# A nanobody on the helix and loop surface of a CBS domain protein

The surface covered by the starting nanobody lay where a loop ran into a helix, next to a pair of strands. It belonged to the target, a CBS domain-containing protein from Actinomycetota. All structures and binding effects described here were inferred by computation, and none was observed in an experiment.

Target sequence: MARVVADATVADAASAMTAIDVGAVVVGDDERPAALISERDVVRVVASGKDPATVWATDVASTKLVWCDAEATIDQVAARMMDRYVRHILVERDGALVGIVSARDLLGVYSAYGADPETDSA

Starting nanobody: EVQLVESGGGLVQAGGSLRLSCAASGSTVEGSLSGWYRQAPGKQRVVVASILSSVGAFYSNSVKGRFTISRDNAKNTVYLQMNSLKPEDTAVYYCWLLHTVSSSYWGQGTQVTVSS

Modelled complex:
């Protein structure tokens, strides 16, 4: 599960993202996490001139998390992303996190190839 | 049991056209992310195009403007119209369907060969 400890820095989150090739990780070890930090959050920290090693992930992570059931169809997941203006949806089964779906995953790039900068032009 | 059956592949001259079809049974194209991947000899399988009704269609840069993905929900079928074909489009093309986050399926593949 893509996750960093509650007292992780933004740099720690970026390292976790690159190590497991994902665009977002949850913060903390709760079964139902309350915070998600994304590549865009990392970019904002860098663009602001701050050192990611000195910024806590919890200070920049989003707490407005959007969830879907594990049995929701992909069309339902995508519709919720568009309706709620989010790029990541947390997937639950019986109230516990079982996965994270990204907008890039929905473009069919997640399976064998992952995020390809050459095809990620949107 | 979910089955995806591709058809429409073959040998074609550069500049020509082919239309691939993927007929699904046991799951639905409607509500799913569906599309086409291709695998050239010695290369990894890569996305060509995908379609989801809430979002629309996605195309890799190498096929934009030449290929069109579509679907017919009544026939439970996904199509790939391939125009202006080039030798570098030569590959096995696989139909792919993701119905839920944990339910994905692959077809057996159809060969497309573009001669110069």
């Amino acid at each position: 599960m893509a996750r960093v400890v509650a007292d992780a820095t933004v740099a720690d989150a970026a390292s976790a993202m690159t190590a497991i090739d994902v665009g977002a990780v949850v913060v903390g070890d709760d079964e139902r996490p309350a915070a998600l930090i994304s590549e865009r959050d990392v970019v904002r920290v860098v663009a602001s001139g701050k050192d990611p090693a000195t910024v806590w992930a919890t200070d920049v992570a989003s707490t407005k998390l959007v969830w879907c059931d594990a049995e929701a169809t992909i069309d339902q997941v995508a519709a919720r992303m568009m309706d709620r203006y989010v790029r990541h949806i947390l997937v639950e089964r019986d109230g516990a996190l079982v996965g994270i779906v990204s907008a890039r995953d929905l473009l069919g790039v997640y399976s064998a190839y992952g995020a390809d900068p050459e095809t990620d032009s949107a | 049991e979910v089955q995806l059956v591709e058809s429409g592949g073959g040998l074609v001259q550069a500049g020509g056209s082919l239309r691939l079809s993927c007929a699904a049974s046991g799951s639905t194209v409607e509500g799913s992310l569906s599309g086409w991947y291709r695998q050239a000899p010695g290369k990894q399988r890569v996305v060509v195009a995908s379609i989801l009704s809430s979002v629309g269609a996605f195309y890799s840069n190498s096929v934009k403007g030449r290929f069109t993905i579509s679907r017919d929900n009544a026939k439970n079928t996904v199509y790939l119209q391939m125009n202006s074909l080039k030798p570098e489009d030569t590959a096995v093309y696989y139909c792919w369907l993701l119905h839920t986050v944990s339910s994905s399926y692959w077809g057996q593949g159809t060969q497309v060969t573009v001669s110069s």

Residues are numbered sequentially along each chain, without an antibody numbering scheme. The binder's three loops, CDR1 to CDR3, converged on target Ile74 and Asp75. Binder Gly31 and His99 formed hydrogen bonds with the target's backbone there, Leu52 and Leu98 lay against Ile74, and Ser53 and Ser54 bonded to Asp75. Each trial altered the best design so far, called the baseline, and was judged against it.

## The outer reaches of CDR2 and CDR3

Trial 1 made the replacement Phe58Ile in CDR2 of the binder, where the phenylalanine only grazed target Leu107 and Val109. The change was computed to be neutral. Isoleucine settled against target Tyr110, but the binder shifted and its Ser53 lost the hydrogen bond to Asp75. The gain and the loss may have cancelled, and Phe58 was kept.

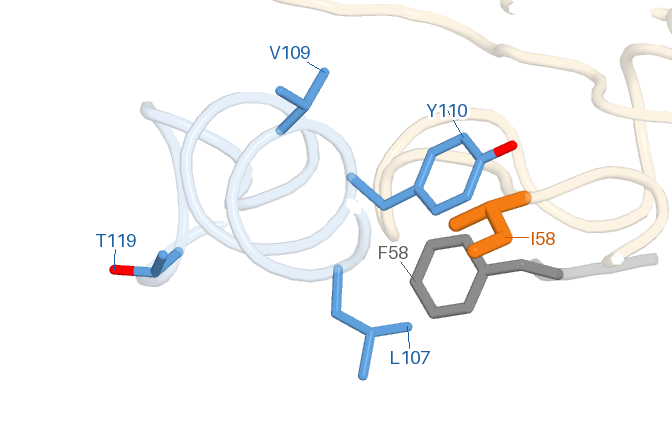
Phe58Ile near target Leu107, Val109 and Tyr110, with the old side chain gray, the new one orange and the target's residues blue. Throughout, dashed lines are the polar contacts of just the one model drawn; the text follows the consensus of the predictions, so the two can differ.

Trial 2 introduced Ser104Leu in CDR3, at a serine with no lasting contact with the target. This too was computed to make little difference, and the baseline stood. Leucine found no steady partner either, so its larger nonpolar surface probably had nothing to bury itself against.

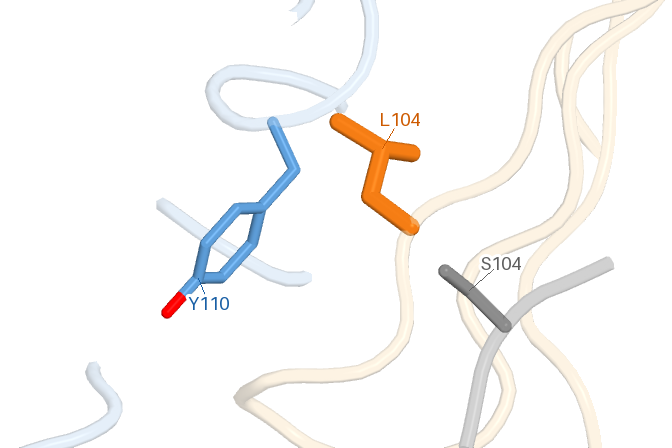
Ser104Leu, shown with target Tyr110.

Binder Val101 rested on two strand residues of the target, Val91 and the target's own Val101. Trial 3 tested Val101Met, which was computed to be unfavorable and was dropped. The variant could not be placed reliably on the target, leaving no new contacts to examine. A compact, branched valine may have fitted this nonpolar patch better than a long, flexible methionine.

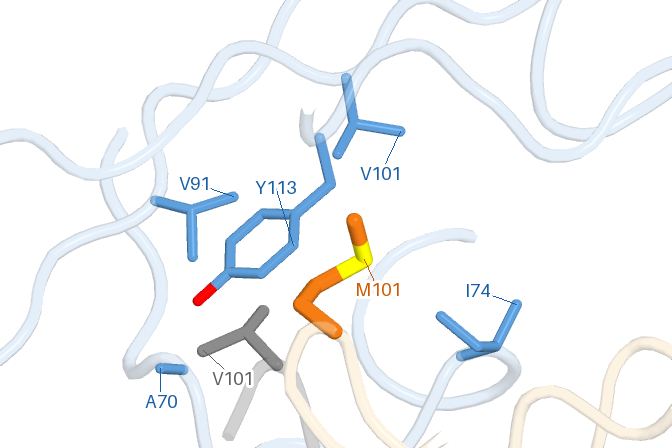
Val101Met among target Ala70, Ile74, Val91 and Val101.

In trial 4, Thr100Phe replaced the neighboring threonine, which lay against Glu71 and Ala72 in the target's loop. The result was computed to be unfavorable, so threonine stayed. Again no dependable binding arrangement emerged. A large ring was plausibly hard to accommodate where CDR3 ran so close to the target's backbone.

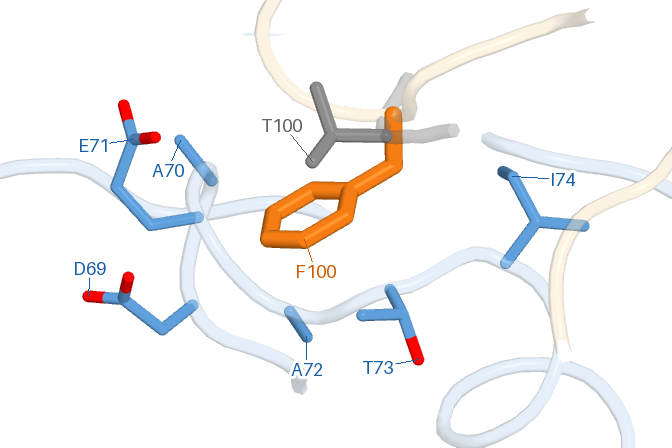
Thr100Phe laid onto the earlier design's pose, beside the target stretch from Asp69 to Ile74.

## CDR2 facing Asp75

Binder Ser54 formed hydrogen bonds to target Asp75 through both its backbone and its hydroxyl group. Trial 5 made the replacement Ser54Asn, and the effect was computed to be neutral. Asparagine held no steady contact, and binder Leu52 came away from Asp75, while binder Val101 gained a contact with target Ala70. That such losses cost so little suggested that the serine's bonds were dispensable, though the baseline retained them.

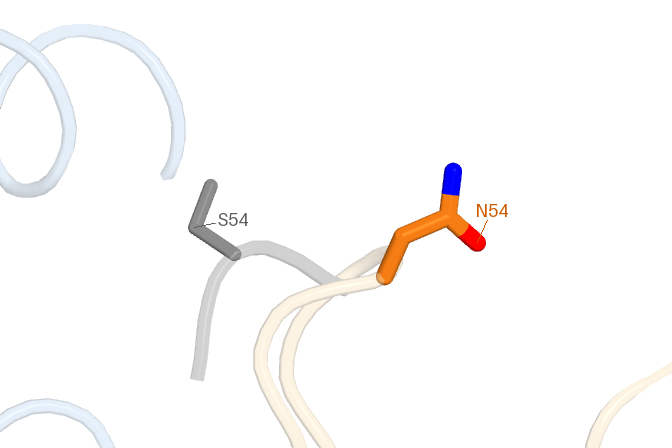
Ser54Asn with the old binder laid onto the new pose, where no target residue was near enough to draw.

Trial 6 made the same exchange one position earlier, Ser53Asn, at another serine hydrogen bonded to Asp75. It was computed to be neither favorable nor unfavorable, and was not adopted. Asparagine merely brushed the aspartate. Hydrogen bonds at a protein surface compete with water, which may explain why giving up this one mattered little.

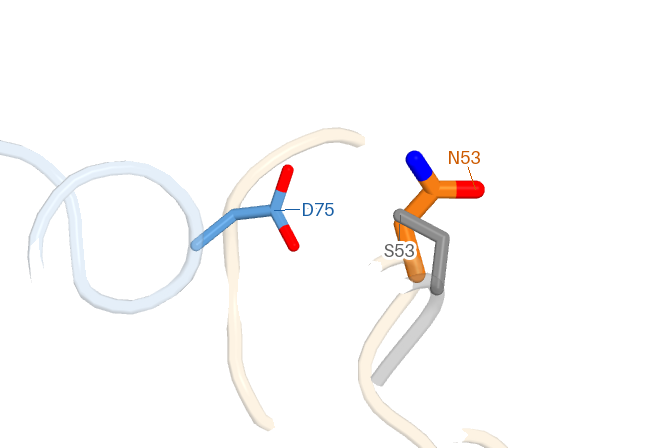
Ser53Asn beside target Asp75.

Trial 7 returned to that serine and its bond to Asp75 with Ser53Glu. The replacement was computed to be favorable and became the baseline. Glu53 bonded to Asp75 through its backbone, the binder moved on the target, and binder Val55 came to rest on target Val109. The new carboxylate lay close to that of Asp75, an arrangement that normally repels. The local chemistry therefore did not explain the gain, which may have come from the altered seating of the loop.

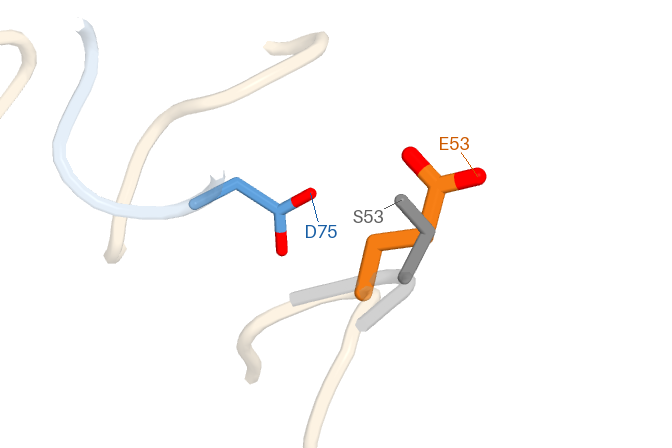
Ser53Glu beside target Asp75.

## The loops surrounding Ile74

Trial 8 combined Gly31Trp, Leu98Arg and Ser102Glu. In the baseline, binder Gly31 made backbone hydrogen bonds with target Ile74 and Asp75, Leu98 leaned on Ile74, and Ser102 just reached target Arg93. The set was computed to be strongly unfavorable and was discarded. No convincing complex was obtained. Tryptophan may have obstructed the close approach that glycine allowed, and arginine brought a charge to a nonpolar contact, but no single replacement could be blamed.

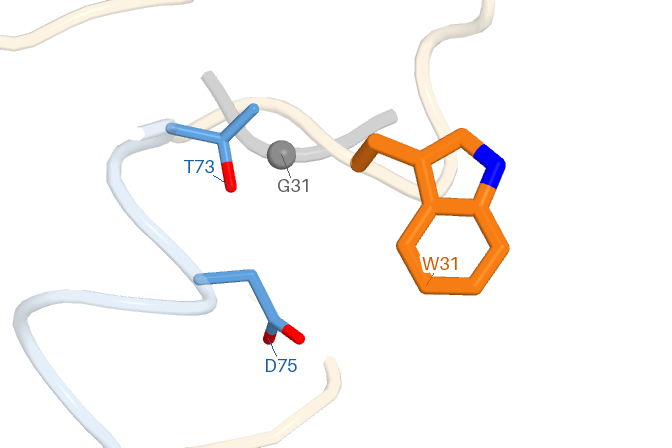
Gly31Trp, shown with target Thr73 and Asp75.

In CDR1, binder Leu33 was in contact with target Leu106 when trial 9 tested Leu33Phe. This was computed to be unfavorable, and leucine remained. The variant's position on the target was uncertain. Since both side chains are hydrophobic, the difficulty more likely lay in the size and flat shape of the ring.

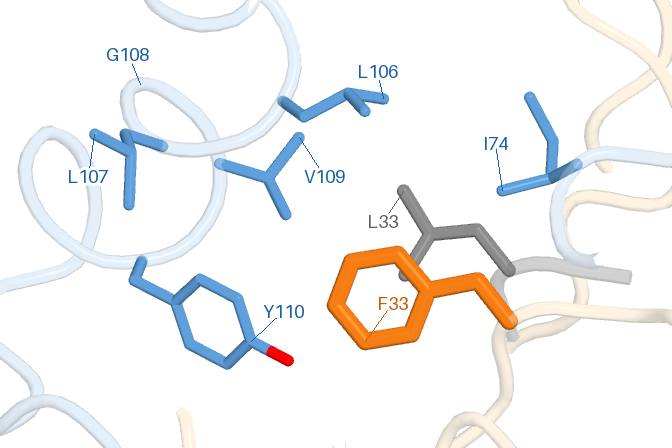
Leu33Phe near target Ile74 and the stretch from Leu106 to Tyr110.

Trial 10 made the lone replacement Ser102Phe, at the serine that lightly touched target Arg93. The outcome was computed to be strongly unfavorable, leaving the baseline as it was. With no reliable model of the complex, the cause remained open. The ring may have lacked room with the rest of the binder seated as it then was.

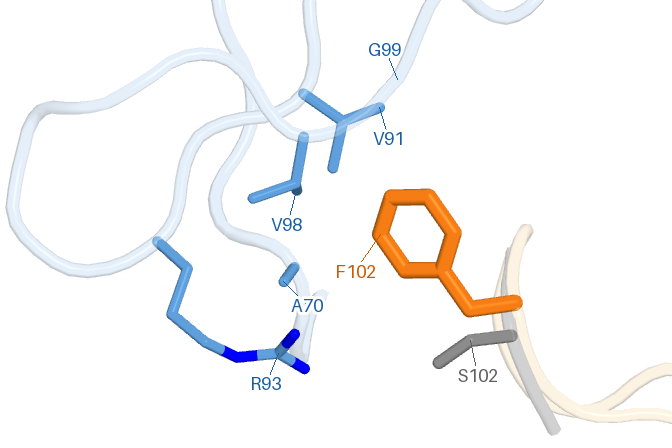
Ser102Phe laid onto the earlier design's pose, near target Ala70, Val91, Arg93 and Val98.

Trial 11 brought together Gly31Lys, Leu52Ala and Phe58Met. Binder Gly31 bonded to the backbone of target Ile74 and Asp75, Leu52 covered the same pair, and Phe58 by now lay on target Ser111 and Pro117. Together the changes were computed to be strongly unfavorable, and none was kept. The variant had no well-defined placement. Lysine could have crowded the backbone pairing and alanine could have left Ile74 poorly covered, but these effects were not separated.

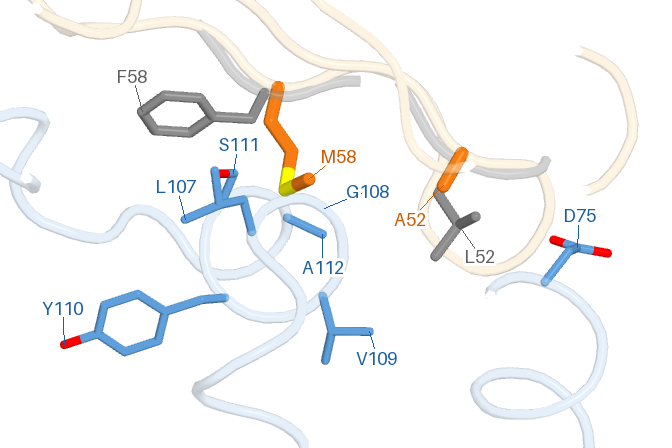
Phe58Met and Leu52Ala laid onto the earlier design's pose, with target Asp75 and the stretch from Leu107 to Ala112.

Trial 12 joined Ser54Ile, Leu98Met and Ser102Phe. Beforehand, binder Ser54 was hydrogen bonded to target Asp75, Leu98 touched Ile74, and Ser102 was only marginally in contact with Arg93. The combination was computed to be favorable, and all three replacements entered the baseline.

Ile54 kept the backbone bond to Asp75 and spread along the target helix over Asp75, Ala79 and Met82. Met98 maintained the contact with Ile74, and Phe102 reached target Ala70 and Val98. The binder shifted, parting its Leu33 from target Leu106 and its Val55 from target Val109. Added nonpolar burial on both sides of Ile74 was a plausible source of the gain, although no one replacement could be credited. Ser102Phe had been computed to be strongly unfavorable alone, so its fit evidently depended on the accompanying changes.

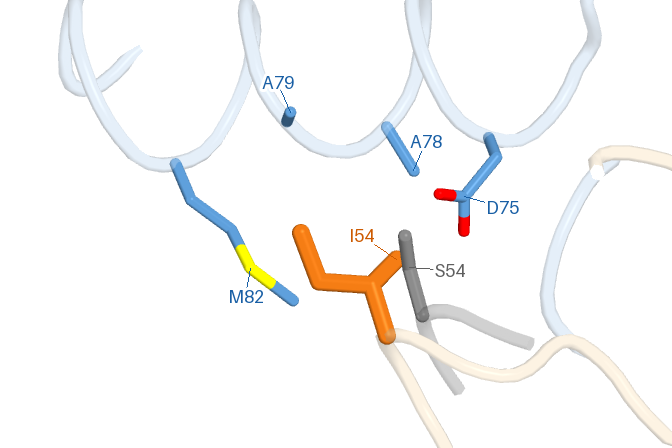
Ser54Ile against target Asp75, Ala78, Ala79 and Met82.

## Along the helices and the adjoining loop

In the new arrangement, binder Val55 only skimmed target Ala78 and Leu107. Trial 13 lengthened it with Val55Leu, a replacement that was computed to be favorable and was carried forward. Leu55 lay against target Tyr110 and also bonded to it through its own backbone. The binder shifted again, bringing its Leu33 onto target Val109 and Tyr110 and its framework Val47 onto target Ala112. The extra reach of leucine probably helped engage the tyrosine and seat a broader face of the nanobody.

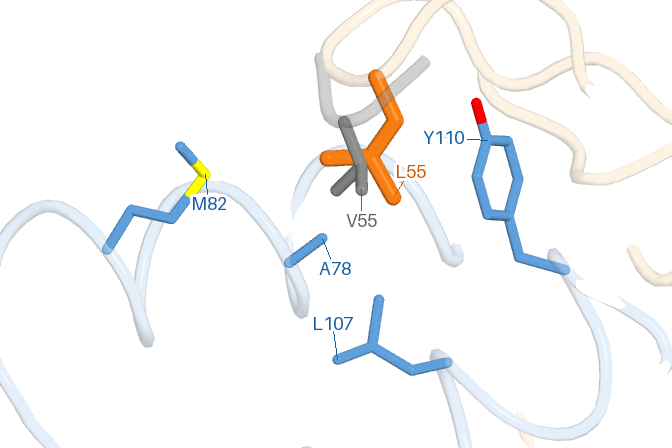
Val55Leu among target Ala78, Met82, Leu107 and Tyr110.

Trial 14 applied Leu52Phe, Ala57Gly and Phe58Trp. Binder Leu52 bridged target Ile74, Asp75 and Tyr110, the backbone of Ala57 bonded to Tyr110, and Phe58 covered Tyr110 and Ser111. This group was computed to be strongly unfavorable and was set aside.

All three positions kept their partners, with Phe52 adding target Ala78 and Trp58 adding Ala112, while binder Glu53 pressed against Asp75. However, binder Ile54 lost both its bond and its packing with Asp75, and Leu33 left Ile74. The larger rings may have displaced their neighbors, or glycine may have loosened the loop. Extra contacts at the replaced positions did not mean a better predicted interface.

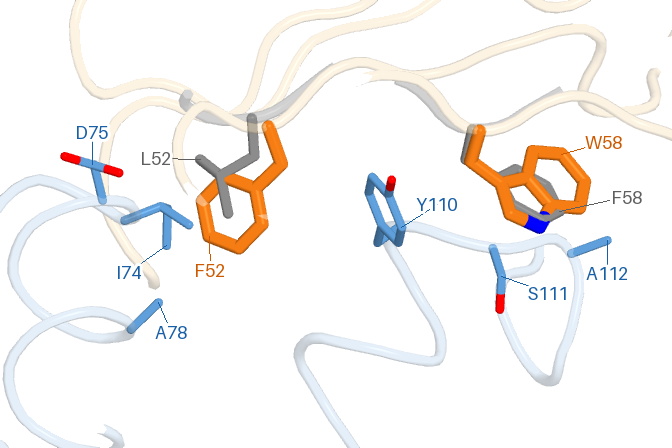
Leu52Phe and Phe58Trp, with target Ile74, Asp75, Ala78, Tyr110, Ser111 and Ala112.

Trial 15 tested Thr100Tyr in CDR3, where the threonine now rested on target Glu71. It was computed to be strongly unfavorable, and the baseline was unchanged. Tyrosine touched Glu71 and Ala72, and binder Phe102 exchanged target Ala70 for Gly99 and Val101. Binder Gly31 also lost its backbone bond with Ile74. Taken with the phenylalanine of trial 4, this suggested that a ring at position 100 disturbed the fit of the surrounding loops.

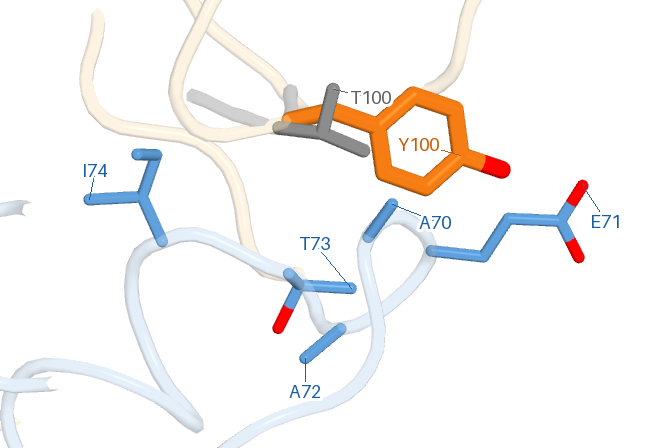
Thr100Tyr beside the target stretch from Ala70 to Ile74.

Trial 16 combined Glu53Tyr, Phe58Leu and Phe102Ala. Binder Glu53 sat near the like charge of target Asp75, Phe58 lay on Tyr110 and Ser111, and Phe102 covered Ala70, Val91 and Val98. The three together were computed to be strongly unfavorable and were not retained.

Tyr53 removed the charge pairing but scarcely met Asp75. Leu58 kept the same partners, although binder Ala57 lost its backbone bond to Tyr110, and Ala102 had no steady contact at all. Uncovering the nonpolar patch beneath position 102 was a likely cost, but it could not be disentangled from the changes in CDR2.

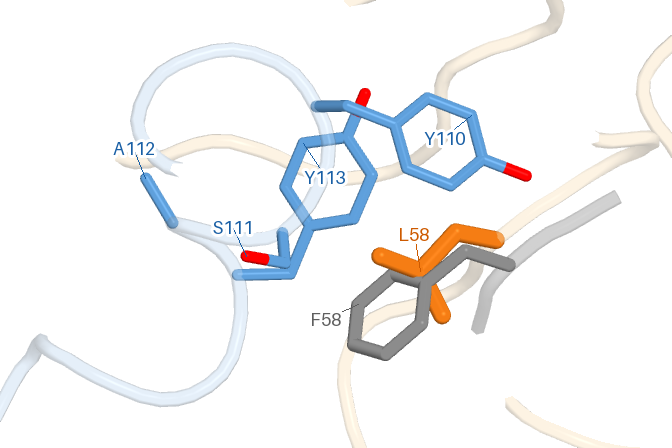
Phe58Leu beside target Tyr110, Ser111, Ala112 and Tyr113.

## The whole interface

The best design overall came from trial 13 and carried Ser53Glu, Ser54Ile, Val55Leu, Leu98Met and Ser102Phe. It was computed to be far more favorable than the starting nanobody, although its modelled interface was only moderately certain. That interface extended to the framework, where binder Lys43 formed a salt bridge with target Glu118.

Final nanobody: EVQLVESGGGLVQAGGSLRLSCAASGSTVEGSLSGWYRQAPGKQRVVVASILEILGAFYSNSVKGRFTISRDNAKNTVYLQMNSLKPEDTAVYYCWLMHTVFSSYWGQGTQVTVSS

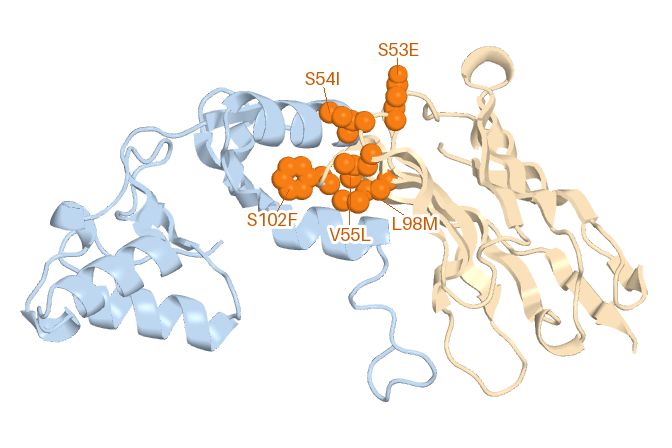
The final complex, with the target pale blue, the binder pale orange and the side chains that differ from the start as orange spheres.

The predictions favored a binder anchored on target Ile74 and Asp75, with backbone hydrogen bonds from Gly31 and His99 and aliphatic cover from Leu33, Leu52 and Met98. Target Tyr110 formed a second center, met by leucine at binder position 55, by Phe58 and by the CDR2 backbone. On the flanks, isoleucine at binder position 54 suited the helix face bearing Ala79 and Met82, while Val101 and Phe102 covered the target's strand valines, the phenylalanine being favored only together with Ile54 and Met98. Serine hydroxyls facing Asp75 appeared expendable, and glutamate was preferred at position 53 despite its charge.

The predictions argued against aromatic rings at binder positions 33 and 100 and against methionine at 101. Less directly, since these changes came only in groups, they also discouraged a large side chain at 31, arginine at 98 and a change of size at 52. Overall, they favored nonpolar side chains sized to reach the target's hydrophobic patches while leaving the backbone pairing around Ile74 intact.